# Mutating the binding loops of a nanobody against a Haladaptatus protein

The target is a halobacterial output domain-containing protein from Haladaptatus, possibly a single domain of it: MSNEDSPNSDDGDPPKGIQLQYDWSSTEPSTAVVETTAQAANCDHRELSPLYDSIDPDAFDAILARTRTNIDTTTSISFTYAGYSVTVHSTGTIHVAPV

The starting binder is a nanobody: QVQLVESGGGMVQPGGSLRLSCAASGFTLSYYIMSWVRRAPGKGPEWVSTIQALFDDTSYADSVKGRFTISRDNAKNTLYLQMNSLKPEDTALYYCATGRYPETLDILHWGQGTQVTVSS

The site is largely helical and rich in acidic residues. In the starting complex, the binder's CDR1 loop lies along target P50, Y52, P57, D58 and D61. CDR2 covers target S30, T31, V34, E35, H45 and R46, while CDR3 reaches target D53. Numbering is sequential along each chain and follows no antibody scheme. Every verdict on binding comes from a prediction, and the structures too are computed rather than measured.

## F55Y and G99W

With F55Y in CDR2 and G99W in CDR3, computed binding goes down sharply. Binder F55 originally rests against target T31, V34, E35 and H45, and G99 grazes target Y52. The candidate cannot be placed reliably on the target. An added hydroxyl or a bulky indole could crowd the interface, but their effects are not separated.

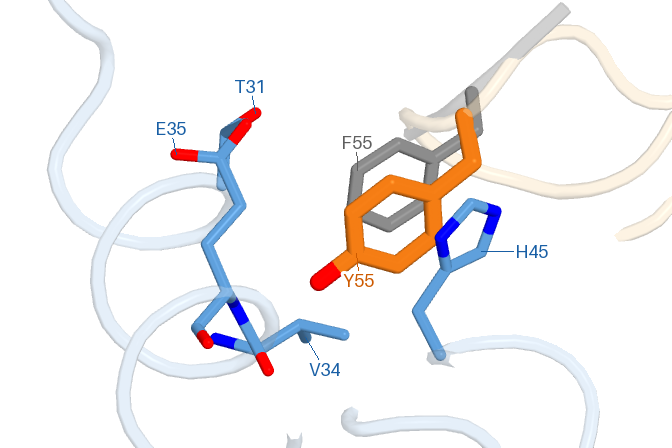
F55Y overlaid on the earlier pose, with the old side chain gray, the new one orange, and target T31, V34, E35 and H45 blue. These views use one predicted model apiece and draw its polar contacts as dashes; the text counts only contacts that most of the models share.

## F27N

F27N, in CDR1, is predicted to be strongly deleterious. Binder F27 only brushes target D58, so direct contacts do not explain why the candidate lacks a credible binding mode. The phenylalanine may instead support the shape of the loop, as it often does in antibodies.

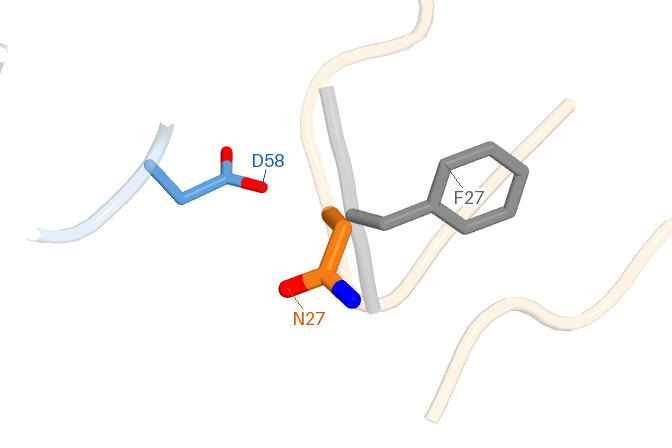
F27N superimposed on the earlier pose near target D58.

## Y31I and F55L

Combining Y31I in CDR1 with F55L is expected to hurt greatly. Binder Y31 lies against target P57, D58 and D61 and hydrogen-bonds to D61, a bond that an isoleucine side chain cannot make. With two aromatic rings removed together, the modelled complex becomes too uncertain to read new contacts from.

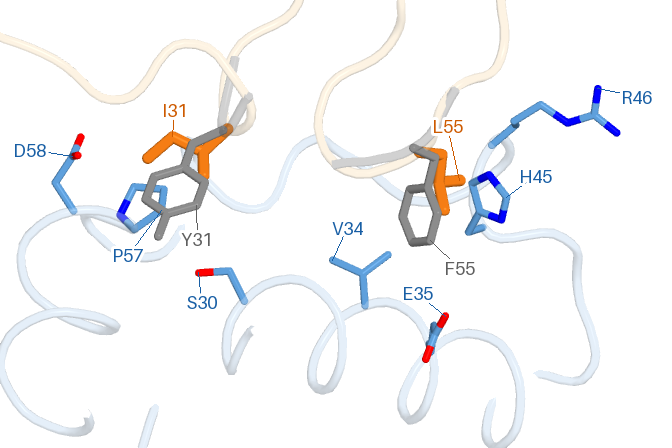
Y31I and F55L on the earlier pose, with target S30, V34, E35, H45, R46, P57 and D58.

## F55L

On its own, F55L also underperforms badly in silico, again without a dependable pose. Leucine is hydrophobic but probably cannot reproduce the broad contact of a flat ring with target T31, V34, E35 and H45. Since this mutation suffices for a large loss, the cost of Y31I remains unknown. The starting nanobody is still the best design so far.

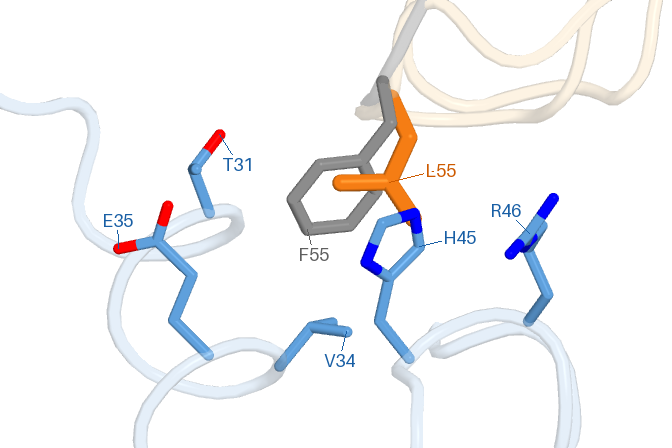
F55L overlaid on the earlier pose among target T31, V34, E35, H45 and R46.

## S30R and E103R

With S30R in CDR1 and E103R in CDR3, computed binding goes up, and both are carried forward. Binder S30 has no stable partner, whereas R30 forms a salt bridge with target E28, although binder T28 loses its backbone hydrogen bond to target D58. Position 103 makes no lasting contact before or after. The new bridge is a plausible cause, but the charge reversal at 103 may also suit this acidic surface.

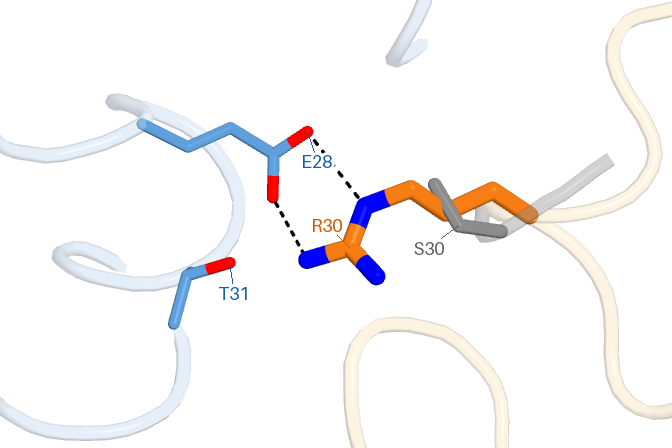
S30R beside target E28 and T31.

## I33Y and G99T

The pairing of I33Y in CDR1 and G99T in CDR3 underperforms the best design so far in silico and is dropped. Binder position 33 still touches target P50, and position 99 keeps the backbone hydrogen bond it now makes to target Y52. Binder R100 gains a backbone bond to that tyrosine and Y101 meets target P50, while binder Q52 leaves target R46. The added contacts evidently do not ensure a better fit.

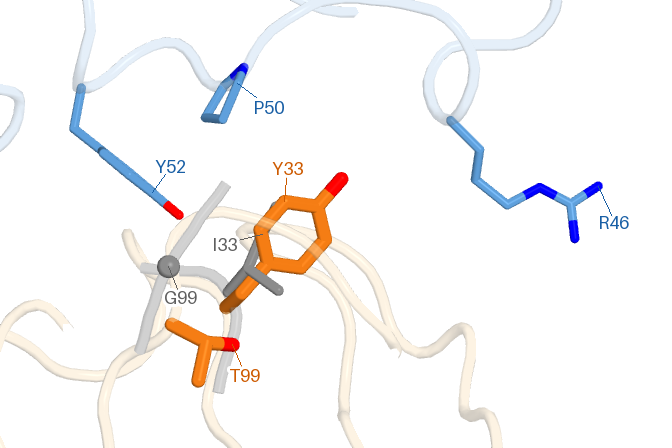
I33Y and G99T with target R46, P50 and Y52.

## F55R and R100F

Introducing F55R along with R100F in CDR3 is predicted to be highly deleterious, and no convincing complex emerges. One mutation puts a charge where the ring meets target V34 and its neighbors. The other removes the cation that pairs with target D53. Either could account for the loss.

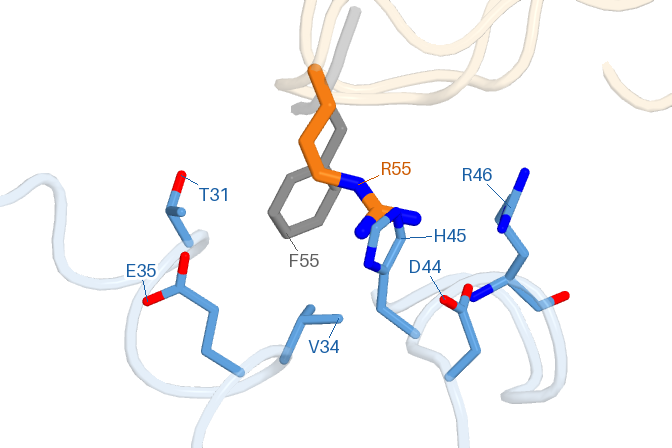
F55R on the earlier pose, surrounded by target T31, V34, E35, D44, H45 and R46.

## T28Y and R30D

The CDR1 mutations T28Y and R30D send computed binding steeply down and leave the binder's placement unresolved. Beforehand, binder T28 hydrogen-bonds to target D58 and R30 pairs with target E28. Aspartate probably turns that attraction into repulsion, though the bulk of tyrosine may contribute too.

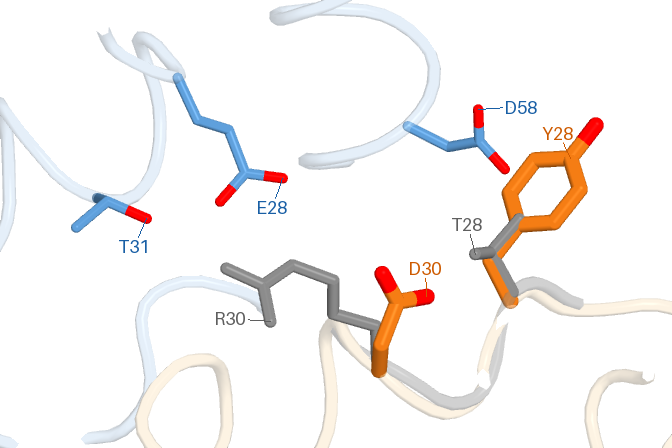
T28Y and R30D superimposed on the earlier pose, with target E28, T31 and D58.

## L54S

L54S, in CDR2, is expected to hurt substantially. The leucine sits against target S30, whereas the serine touches target T31. Binder T28 regains its backbone bond to target D58 and R30 lies against target E28, yet these gains do not compensate. The nonpolar bulk of leucine appears to matter even beside a polar residue.

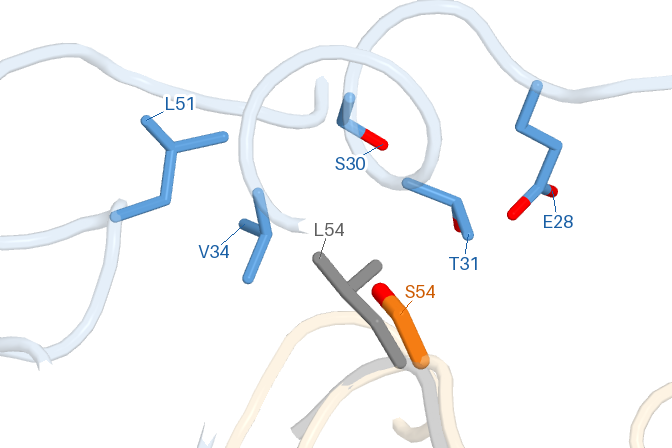
L54S among target E28, S30, T31, V34 and L51.

## T28R and I33L

Together, T28R and I33L in CDR1 are predicted to be beneficial, and they join S30R and E103R in the best design so far. Binder R28 replaces a hydrogen bond to target D58 with a salt bridge. L33 keeps the contact with target P50 and adds both packing and a backbone hydrogen bond to target Y52. Charge pairing and a differently branched side chain may each contribute, but neither is tested alone.

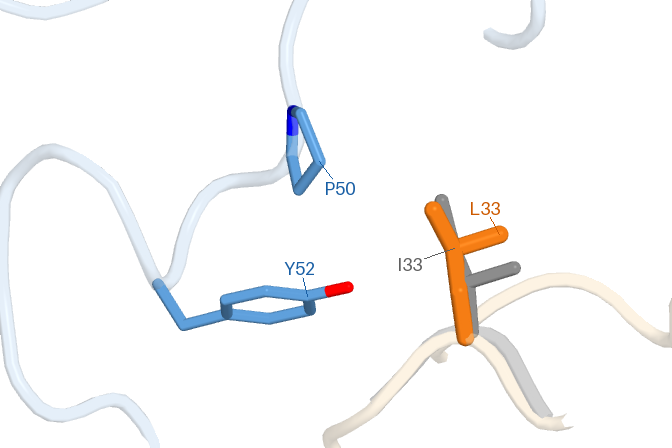
I33L next to target P50 and Y52.

## Y32G and F55H

A candidate carrying Y32G in CDR1 and F55H underperforms by a wide margin in silico, with no trustworthy pose. Glycine removes the ring that meets target Y52 and may loosen the loop. Histidine keeps a ring at binder position 55, but offers target V34 and its neighbors a smaller, more polar one.

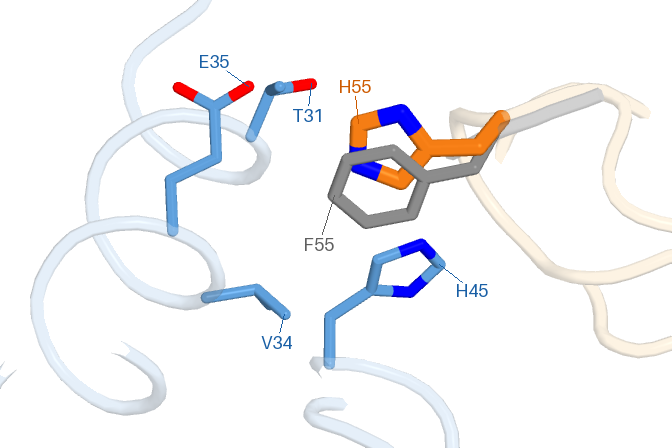
F55H overlaid on the earlier pose against target T31, V34, E35 and H45.

## Y32L and D57Q

When Y32L accompanies D57Q in CDR2, computed binding goes far down and the complex is poorly defined. Binder D57 hydrogen-bonds to target H45 and both touches and forms a salt bridge with target R46. Neutral glutamine cannot preserve that charge pair, and leucine at 32 gives up an aromatic contact with target Y52. Their shares of the loss are unknown.

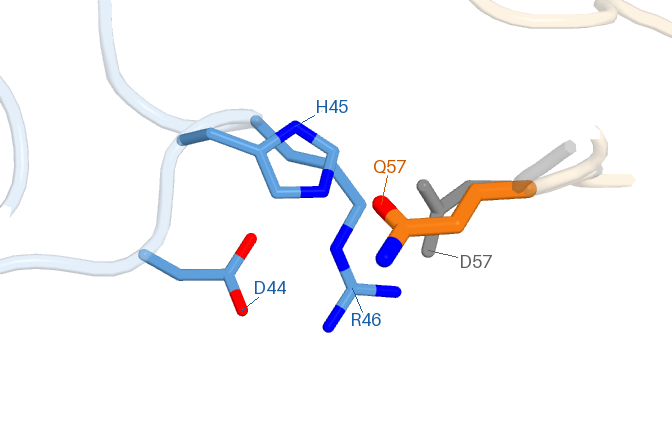
D57Q on the earlier pose beside target D44, H45 and R46.

## R28P and L33G

R28P with L33G is expected to hurt severely. Proline still touches target D58 but cannot form the salt bridge. Glycine retains only a glancing contact with target Y52, losing the packing and backbone bond of leucine, and binder G99 also loses its bond to that tyrosine. Even backbone interactions may therefore depend on nearby side chains holding the loops in place.

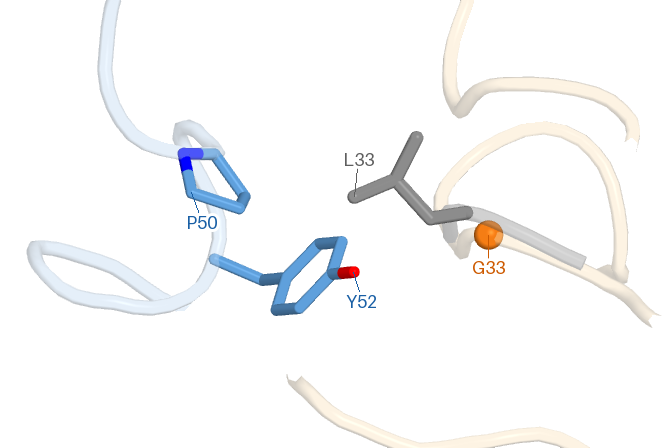
L33G with target P50 and Y52.

## Q52M

Q52M, in CDR2, outperforms the best design so far in silico and is kept. Both side chains lie against target R46, but methionine may better suit the aliphatic stem of the arginine. CDR3 also gains contacts: binder R100 with target P50, Y101 with target S49, and L108 with target Y52. Meanwhile, binder L33 loses its packing against target Y52, as does D57 against target R46. The benefit may thus reflect a wider resettling of the interface.

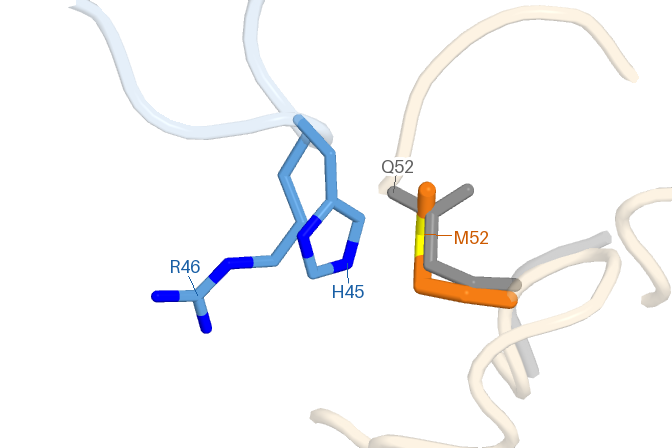
Q52M alongside target H45 and R46.

## Y31N

Y31N brings computed binding down markedly. Asparagine still touches target P57 and hydrogen-bonds to target D58, but loses the tyrosine's broader packing and its bond to target D61. Binder R30 picks up a salt bridge to D61 and R28 settles against D58. However, binder L33 loses its backbone bond to target Y52, L108 leaves that residue, and Y101 leaves target S49. A small polar group seems a poor substitute for the phenol ring.

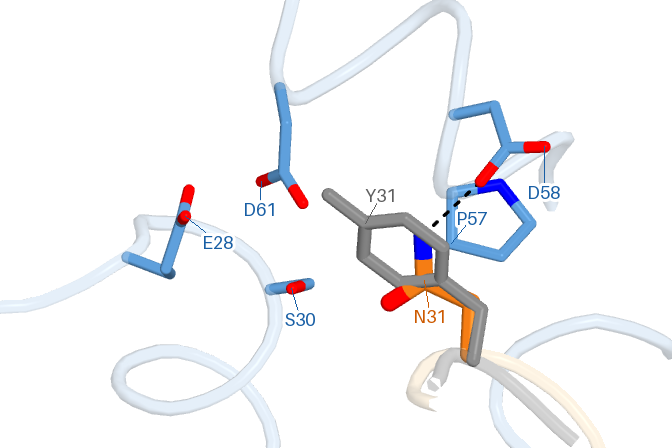
Y31N with target E28, S30, P57, D58 and D61.

## F55T

F55T is predicted to be severely deleterious, and the binder finds no reliable position. Short, branched threonine probably cannot span target T31, V34, E35 and H45. As with leucine, the result suggests that this patch needs the size and shape of phenylalanine.

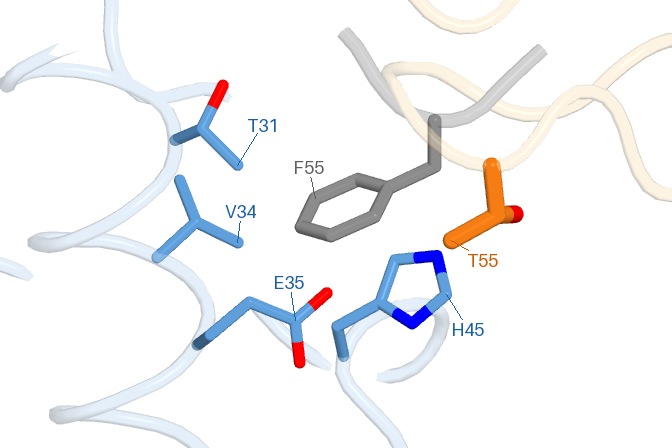
F55T near target T31, V34, E35 and H45.

## The resulting design

The best design overall carries T28R, S30R, I33L, Q52M and E103R: QVQLVESGGGMVQPGGSLRLSCAASGFRLRYYLMSWVRRAPGKGPEWVSTIMALFDDTSYADSVKGRFTISRDNAKNTLYLQMNSLKPEDTALYYCATGRYPRTLDILHWGQGTQVTVSS

It far outperforms the starting nanobody in silico, and its interface is predicted with confidence.

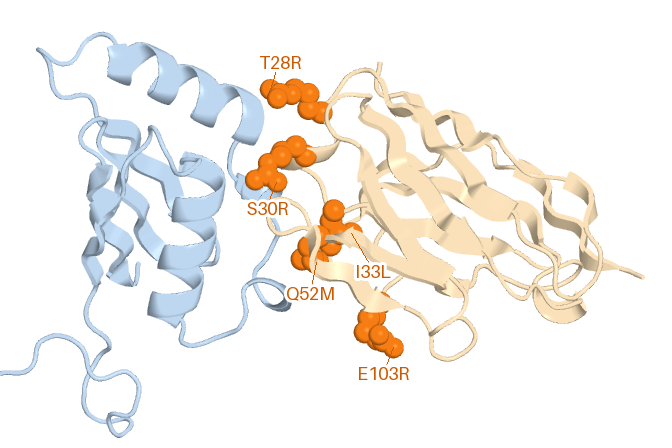
The whole final complex, with the target pale blue, the binder pale orange and the mutated side chains as orange spheres.

## What the predictions favor

The predictions favor aromatic and aliphatic packing supported by matched charges. Binder F55 covers the patch around target V34, with nonpolar L54 beside it, while binder Y31 spans target P57, D58 and D61. Single mutations support the importance of all three, and show a preference for methionine over glutamine at binder position 52, against target R46. Target Y52 gathers side-chain contacts from binder Y32 and L108 and backbone bonds from L33 and G99.

Binder arginines at 28, 30 and 100 pair with target D58, E28 and D53, respectively, and binder D57 pairs with target R46. These preferences, like those at binder positions 32, 33 and 99, rest on paired mutations and are less certain individually.

The predictions argue against replacing binder F55, putting small polar residues at 27, 31 or 54, and, more tentatively, breaking the charge pairs, cutting 32 or 33 back to glycine, or enlarging G99. They favor keeping the aromatic contacts intact while adding complementary charge and adjusting the nonpolar side chains around them.